Shaping a nanobody against a ribonuclease P protein

The target is the protein component of ribonuclease P, the enzyme that trims precursor tRNA, from Candidatus Magasanikbacteria. The binder is a 126-residue nanobody, numbered sequentially rather than by an antibody scheme.

Target: MLAREYRISADKDIKRILKLGKRQSVPECSVYMMPNSVGHTRVCVVVASGVSKRAIVRNRLKRQAREVLRAAIFDGRLNRALDVVVMIRAASATITDEQRVGFYKKLFERCHILSS

Starting nanobody: QVQLVESGGGLVQAGDSLRLSCAASGRTSSDNDTGWFRQALGKEREFVAVIFGSNGGTYYTDSVKGRFTISRDNAKNTVYLQMNSLKPEDTAVYYCARTKSPFTVGTGRSAEYYYWGQGTQVTVSS

Here is the predicted structure of the unmutated complex.
Amino acid sequence: MLAREYRISADKDIKRILKLGKRQSVPECSVYMMPNSVGHTRVCVVVASGVSKRAIVRNRLKRQAREVLRAAIFDGRLNRALDVVVMIRAASATITDEQRVGFYKKLFERCHILSS
Amino acid sequence: QVQLVESGGGLVQAGDSLRLSCAASGRTSSDNDTGWFRQALGKEREFVAVIFGSNGGTYYTDSVKGRFTISRDNAKNTVYLQMNSLKPEDTAVYYCARTKSPFTVGTGRSAEYYYWGQGTQVTVSS
Repeated sequence: MLAREYRISADKDIKRILKLGKRQSVPECSVYMMPNSVGHTRVCVVVASGVSKRAIVRNRLKRQAREVLRAAIFDGRLNRALDVVVMIRAASATITDEQRVGFYKKLFERCHILSS
Repeated sequence: QVQLVESGGGLVQAGDSLRLSCAASGRTSSDNDTGWFRQALGKEREFVAVIFGSNGGTYYTDSVKGRFTISRDNAKNTVYLQMNSLKPEDTAVYYCARTKSPFTVGTGRSAEYYYWGQGTQVTVSS
């Protein structure tokens, strides 16, 4: 689980970011980004409606994305002042766990969330 | 390759309005993010506002929210900063800046911006 200071918890903040944030998308996920004033990156991972009706699948997908972000925090690579919402999309459920983790790392690096 | 030219600065009184323009030329995409920064005499450059090229989303520093509006005209490759209810604290050289790539998110950190204009002076007297 990510430390509280790195989490976006207010629903109004998540809603604002999904509406107004800069979006970058691939079939497997969308990344919504908004600058913030807190001085460090905060994150939220959500699963889009329709990805799976099974909670165990949805929770597994969330956990994998969070682990990539958590590892980046420990490595000091997540040092930008962005609020980031990661929306996991249905295509993410059709690839292997190994492919998915590697994919998240590449996407987050491409979006300048993680330093490479 | 990309040149940014600010205009619209001047001397005004507290409570007045000004509209700054940032005209971009050269090989650039309207999908890149454009920000405004300002630097008062003897102070570090600070973030004012950004508009995201891809969707027109905006973000403002707290001290200008409700008074300043960033907008764009993609046909003219120009970004505007409408400054209302100006205060003496708004006195600064105003710079526009643009990210190098549509994939770079313009934040409040100047390091995210690659192209910079030369600045336009705004002076607000009391």

The site spans target L20 to Q24, M33 to S37, N79 to L82, and R110 to H112, mixing positive charges with hydrophobic patches. All structures and outcomes here come from computation, and none is measured. Each step changes the working design, the best so far, and is compared with it. Substituted residues always belong to the binder, and the residues they touch belong to the target.

Step 1. What does T107->G + G108->P do in CDR3, where T107 rests on target P35 and L82 and G108 only grazes P35?

Prediction: The variant ranks far better and becomes the working design. G107 makes little contact, while P108 lies against P35. A flexible glycine beside a rigid proline may suit this bend, though neither can take sole credit.

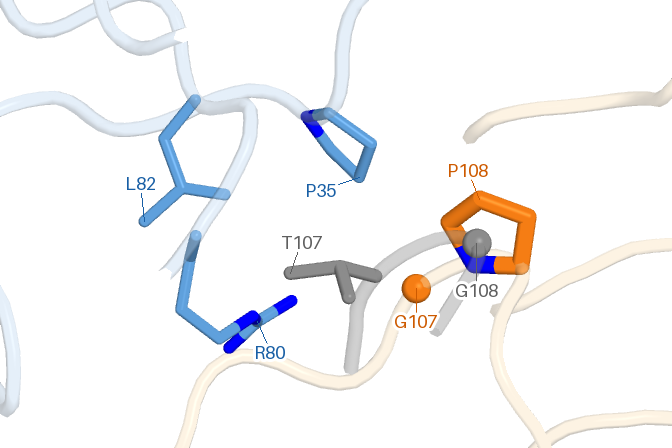
T107->G + G108->P beside target P35, R80 and L82, with old side chains gray, new ones orange and target residues blue. The close-ups each come from a single predicted structure, whose polar contacts are dashed; the text counts only contacts that most of the models share.

Step 2. In CDR2, S54 hydrogen-bonds to the target R23 backbone and G57 brushes L20, while S101 in CDR3 has no steady partner. How does S54->N + G57->N + S101->D fare?

Prediction: It scores far below the working design. N54 shifts to K22, N57 bonds to the L20 backbone, and D101 skims H112. Despite added CDR3 contacts, binder F52 and Y59 both lose target M34, which may be the cost.

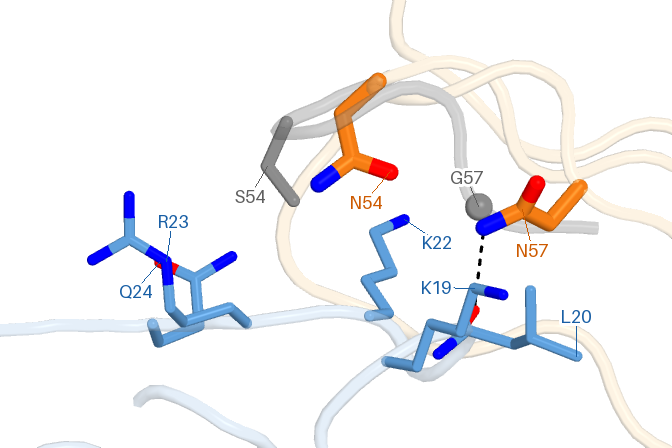
S54->N and G57->N near target L20, K22 and R23.

Step 3. What about S54->T + Y59->E + F103->S? S54 bonds to target R23, Y59 covers M34 and P35, and F103 leans on Q24 and R110.

Prediction: This ranks far worse, with no reliable bound arrangement. Trading two aromatic rings for polar groups probably removes too much packing.

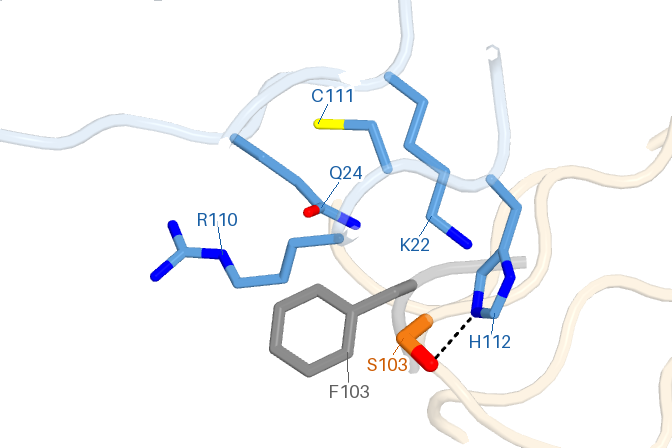
F103->S near target Q24, R110 and H112.

Step 4. S54 and F103 have those same partners, and G107 lightly meets target P35 and R80. What follows from S54->F + F103->W + G107->T?

Prediction: The design scores far below, and its placement is uncertain. All three side chains grow, so crowding is plausible.

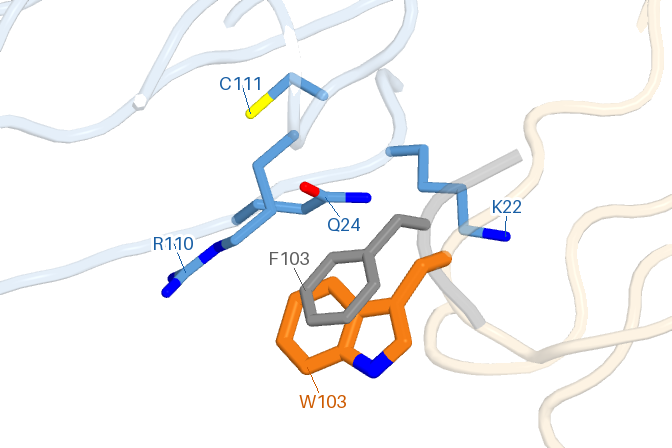
F103->W near target Q24, R110 and C111.

Step 5. How does S54->N + T58->W + S101->D compare? S54 bonds to the target R23 backbone, T58 grazes L20 and M34, and S101 has no lasting contact.

Prediction: It ranks better, and all three substitutions are carried forward. N54 keeps the R23 bond, W58 packs against L20, and D101 remains unpartnered. Binder R109 gains a bond to the N79 backbone. Step 2 shares two of these substitutions, so the difference lies in taking W58 instead of N57, perhaps because the broad ring covers the hydrophobic leucine.

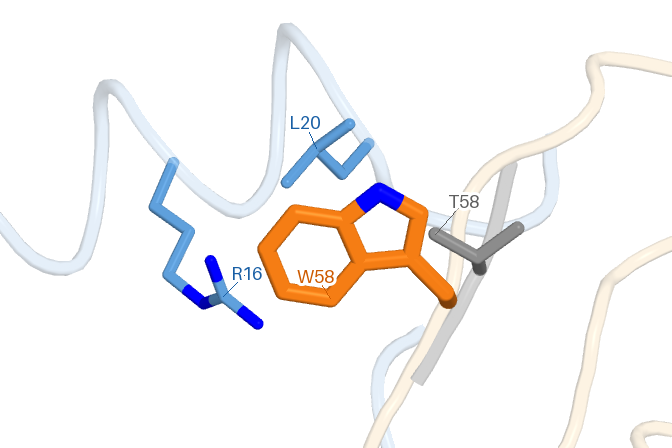
T58->W near target R16 and L20.

Step 6. With G57 just reaching target L20 and F103 lying on Q24 and R110, what does G57->V + F103->H bring?

Prediction: A far worse rank, and no dependable docking. Branched valine may strain the glycine's position, or the more polar histidine ring may pack poorly.

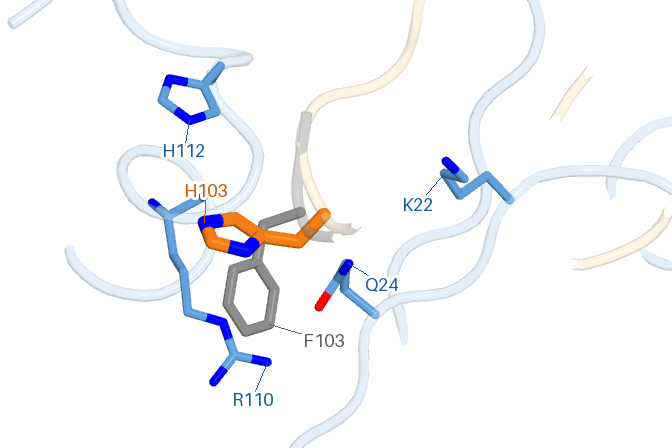
F103->H near target Q24, R110 and H112.

Step 7. F52 spans target L20, G21, K22, M34 and P35. R109 bonds to the N79 backbone and lies against R80, a like charge. What happens with F52->Q + R109->D?

Prediction: The pair scores far below the working design and yields no trustworthy complex. Aspartate could in principle complement R80, but losing the central aromatic ring may outweigh that.

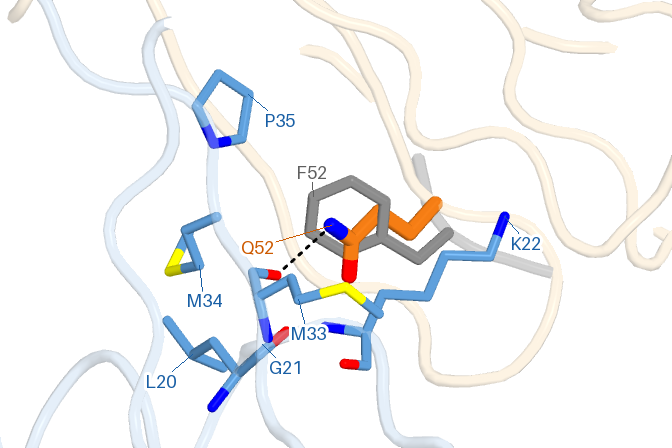
F52->Q among target G21, K22, M34 and P35.

Step 8. Where does D31->E + G57->N + E112->D rank? D31 in CDR1 brushes target K22, G57 brushes L20, and E112 forms a salt bridge with R80.

Prediction: Far worse. E31 stays marginal, D112 keeps the bridge, and N57 bonds to the L20 backbone. Binder W58 loses L20 and N54 loses its R23 bond, so N57 may displace useful contacts.

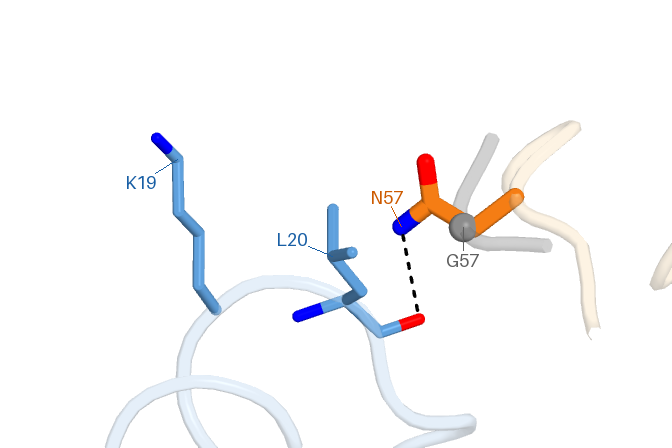
G57->N beside target K19 and L20.

Step 9. D33 makes a salt bridge with target K22, F103 rests on Q24 and R110, and T104 skims K22 and H112. What comes of D33->F + F103->A + T104->N?

Prediction: The result ranks far worse, with no convincing fit. Removing both a charge pair and a packing ring is the likely reason.

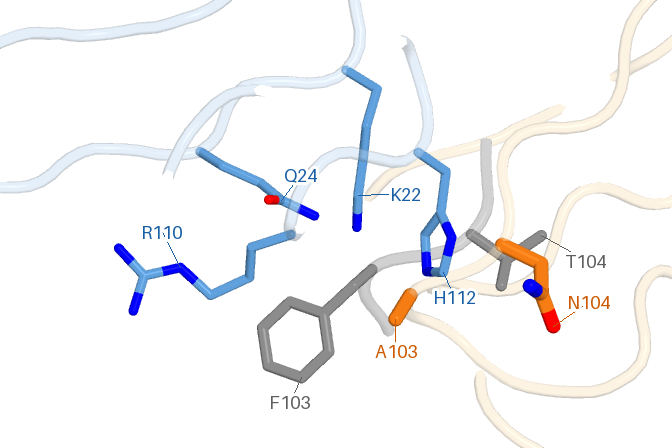
F103->A and T104->N near target K22, Q24, R110 and H112.

Step 10. How does F52->W + N54->D + W58->T do? F52 sits between the target's L20 to K22 stretch and M34 and P35, N54 bonds to R23, and W58 covers L20.

Prediction: It scores far below and cannot be placed reliably. Tryptophan may be too large at 52, although the other substitutions could also be responsible.

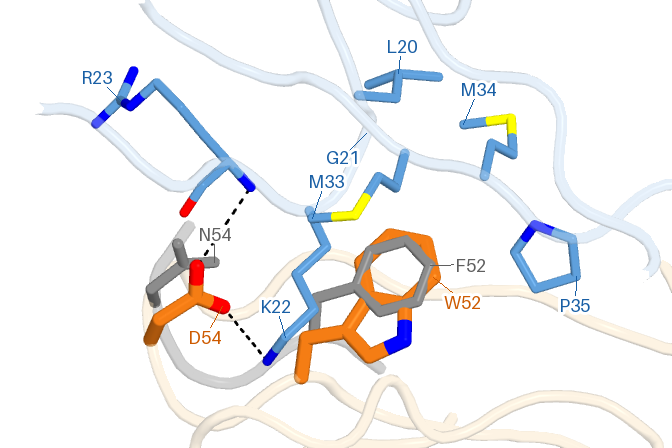
F52->W and N54->D near target G21, K22, R23 and M34.

Step 11. N55 bonds to the target G21 backbone, the P102 backbone bonds to K22 and Q24, and R109 meets N79 and R80. What is the effect of N55->T + P102->S + R109->Q?

Prediction: The ranking is about level, so the working design stays. T55 bonds to the L20 and G21 backbones, S102 preserves the main-chain bonds, and Q109 has no steady contact. These positions appear tolerant, though gains and losses could cancel.

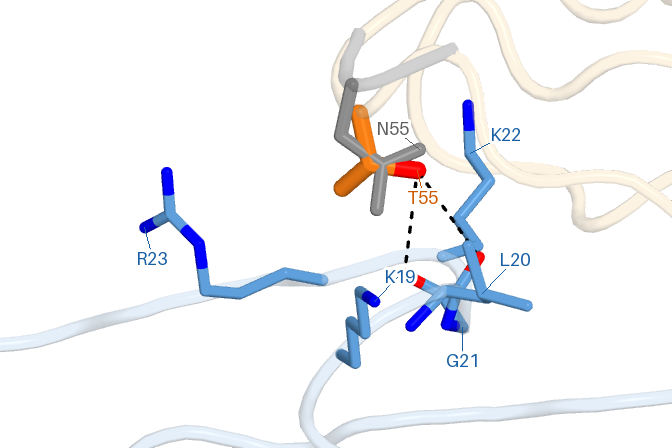
N55->T beside target L20, G21 and K22.

Step 12. What does W58->T + F103->L + P108->G do, given that W58 lies on target L20, F103 on Q24 and R110, and P108 on P35?

Prediction: It ranks worse. T58 only grazes M34, L103 keeps R110 but loses Q24, and G108 hardly reaches P35. Thinner packing at all three positions probably explains the drop.

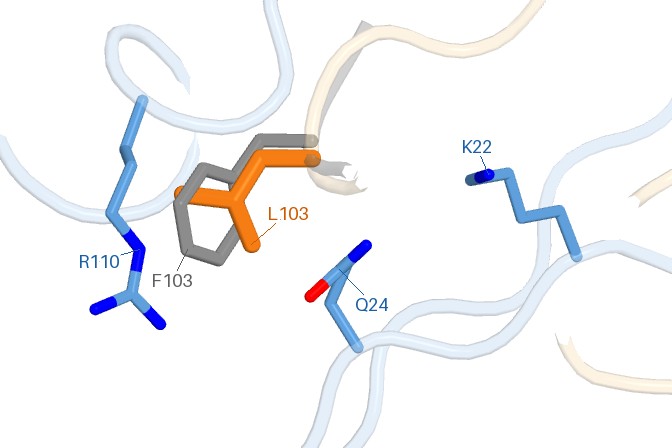
F103->L near target K22, Q24 and R110.

Step 13. F52 and Y59 share target M34 and P35, and R109 touches N79 and R80. How does F52->L + Y59->D + R109->Y compare?

Prediction: It scores far below, without a credible binding geometry. The methionine and proline patch loses both rings and faces a new charge, likely a poor match.

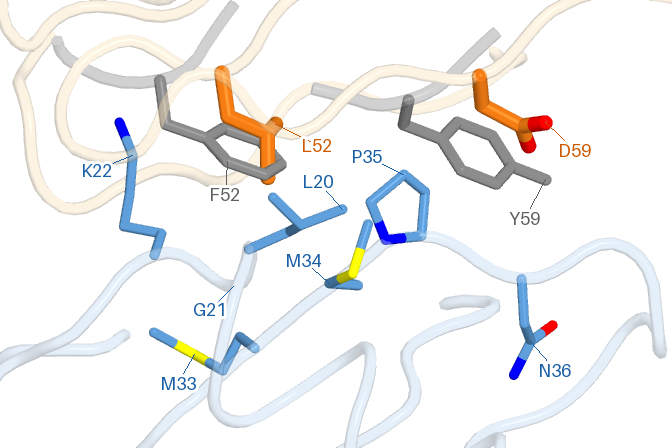
F52->L and Y59->D near target M34, P35 and N36.

Step 14. What about D33->Q + N55->L, where D33 pairs with target K22 and N55 bonds to the G21 backbone?

Prediction: This ranks far worse, and no clear complex emerges. Glutamine lacks the charge and leucine's side chain cannot hydrogen-bond, so both polar anchors are presumably lost.

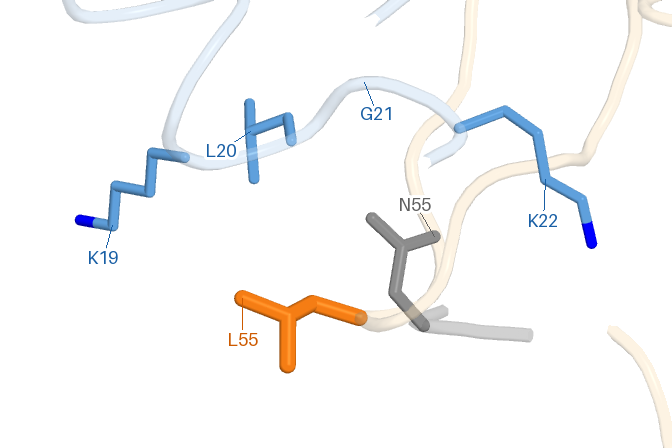
N55->L beside target L20, G21 and K22.

Step 15. W58 covers target L20, F103 meets Q24 and R110, and E112 packs and pairs with R80. Where does W58->T + F103->L + E112->D land?

Prediction: Far below the working design. T58 and L103 make only glancing contacts, while D112 retains the salt bridge. As in step 12, lost aromatic packing is a likely contributor.

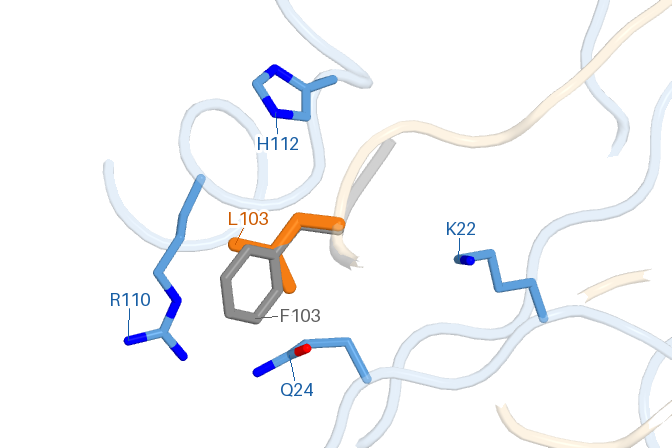
F103->L near target Q24, R110 and H112.

Step 16. G57 brushes target L20, while binder T99 and S110 have no steady partners. What follows from G57->N + T99->N + S110->T?

Prediction: The trio ranks better and joins the working design. N57 packs on L20 and bonds to its backbone, again at the expense of the W58 contact and the N54 bond to R23. N99 and T110 stay unpartnered, but binder D101 gains a salt bridge with target R110, so they may reshape CDR3. Since N57 also appears in two far worse variants, its value seems to depend on context.

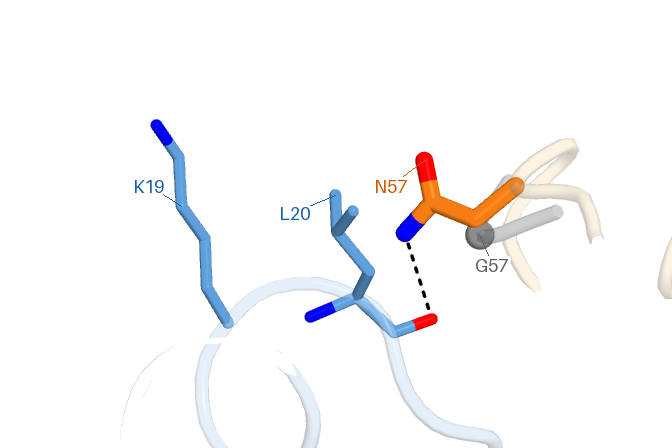
G57->N next to target K19 and L20.

Step 17. How does F52->Y + Y59->F + V105->D fare? F52 and Y59 cover target M34 and P35, Y59 also bonds to the S37 backbone, and V105 nestles against K22, M33 and L82.

Prediction: It scores far below, with its position on the target unresolved. Burying aspartate beside methionine and leucine is probably costly, though the added and removed hydroxyls may matter too.

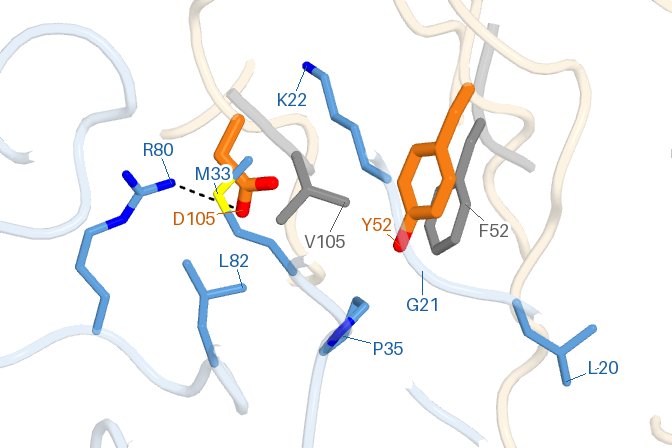
V105->D and F52->Y near target K22, M33, P35 and L82.

Step 18. The D31 backbone now bonds to target K22, and E112 bridges to R80. What does D31->E + E112->D change?

Prediction: The rank is essentially unchanged, and neither substitution is kept. Both interactions survive, suggesting that either acid length works here. This also hints that N57 drives the loss in step 8, although the background differs.

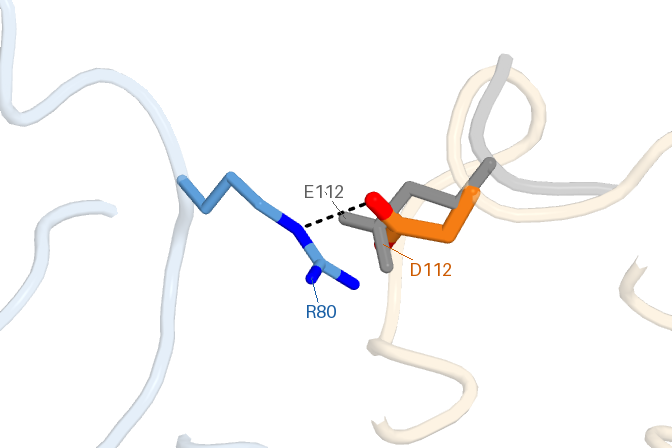
E112->D beside target R80.

The best design overall comes from step 16 and ranks far better than the start, with a confidently modelled interface. It carries S54->N + G57->N + T58->W + T99->N + S101->D + T107->G + G108->P + S110->T.

Final nanobody: QVQLVESGGGLVQAGDSLRLSCAASGRTSSDNDTGWFRQALGKEREFVAVIFGNNGNWYYTDSVKGRFTISRDNAKNTVYLQMNSLKPEDTAVYYCARNKDPFTVGGPRTAEYYYWGQGTQVTVSS

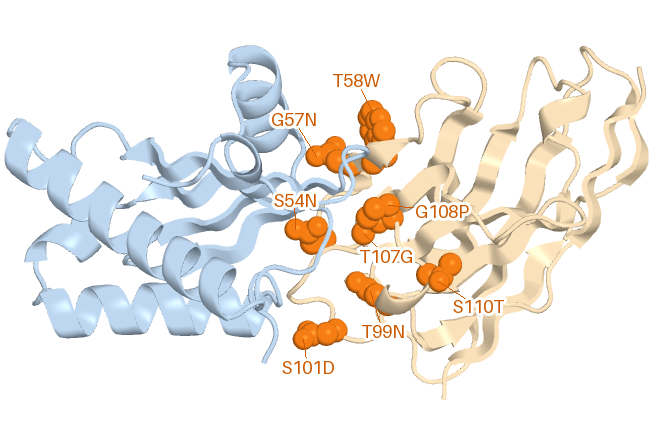
The final complex, with the target pale blue, the binder pale orange and side chains that differ from the start as orange spheres.

The predictions favor a hydrophobic core surrounded by polar anchors, although grouped substitutions leave individual roles uncertain. The core uses aromatic binder F52 and Y59 over target M34 and P35, compact V105 against M33 and L82, and F103 across Q24, R110 and C111. Acidic side chains at binder 33, 101 and 112 meet target K22, R110 and R80, respectively. Small polar residues at binder 55 and 57 bond to the target G21 and L20 backbones, with N57 favored only alongside N99 and T110. The glycine and proline pair at binder 107 and 108 accompanies the largest gain, and W58 is retained even though its L20 contact fades.

The predictions disfavor charges on the hydrophobic patches, removal of the acid facing target K22, and replacement of binder F52 or F103. Every variant that alters either phenylalanine ranks lower, even when the replacement is another aromatic.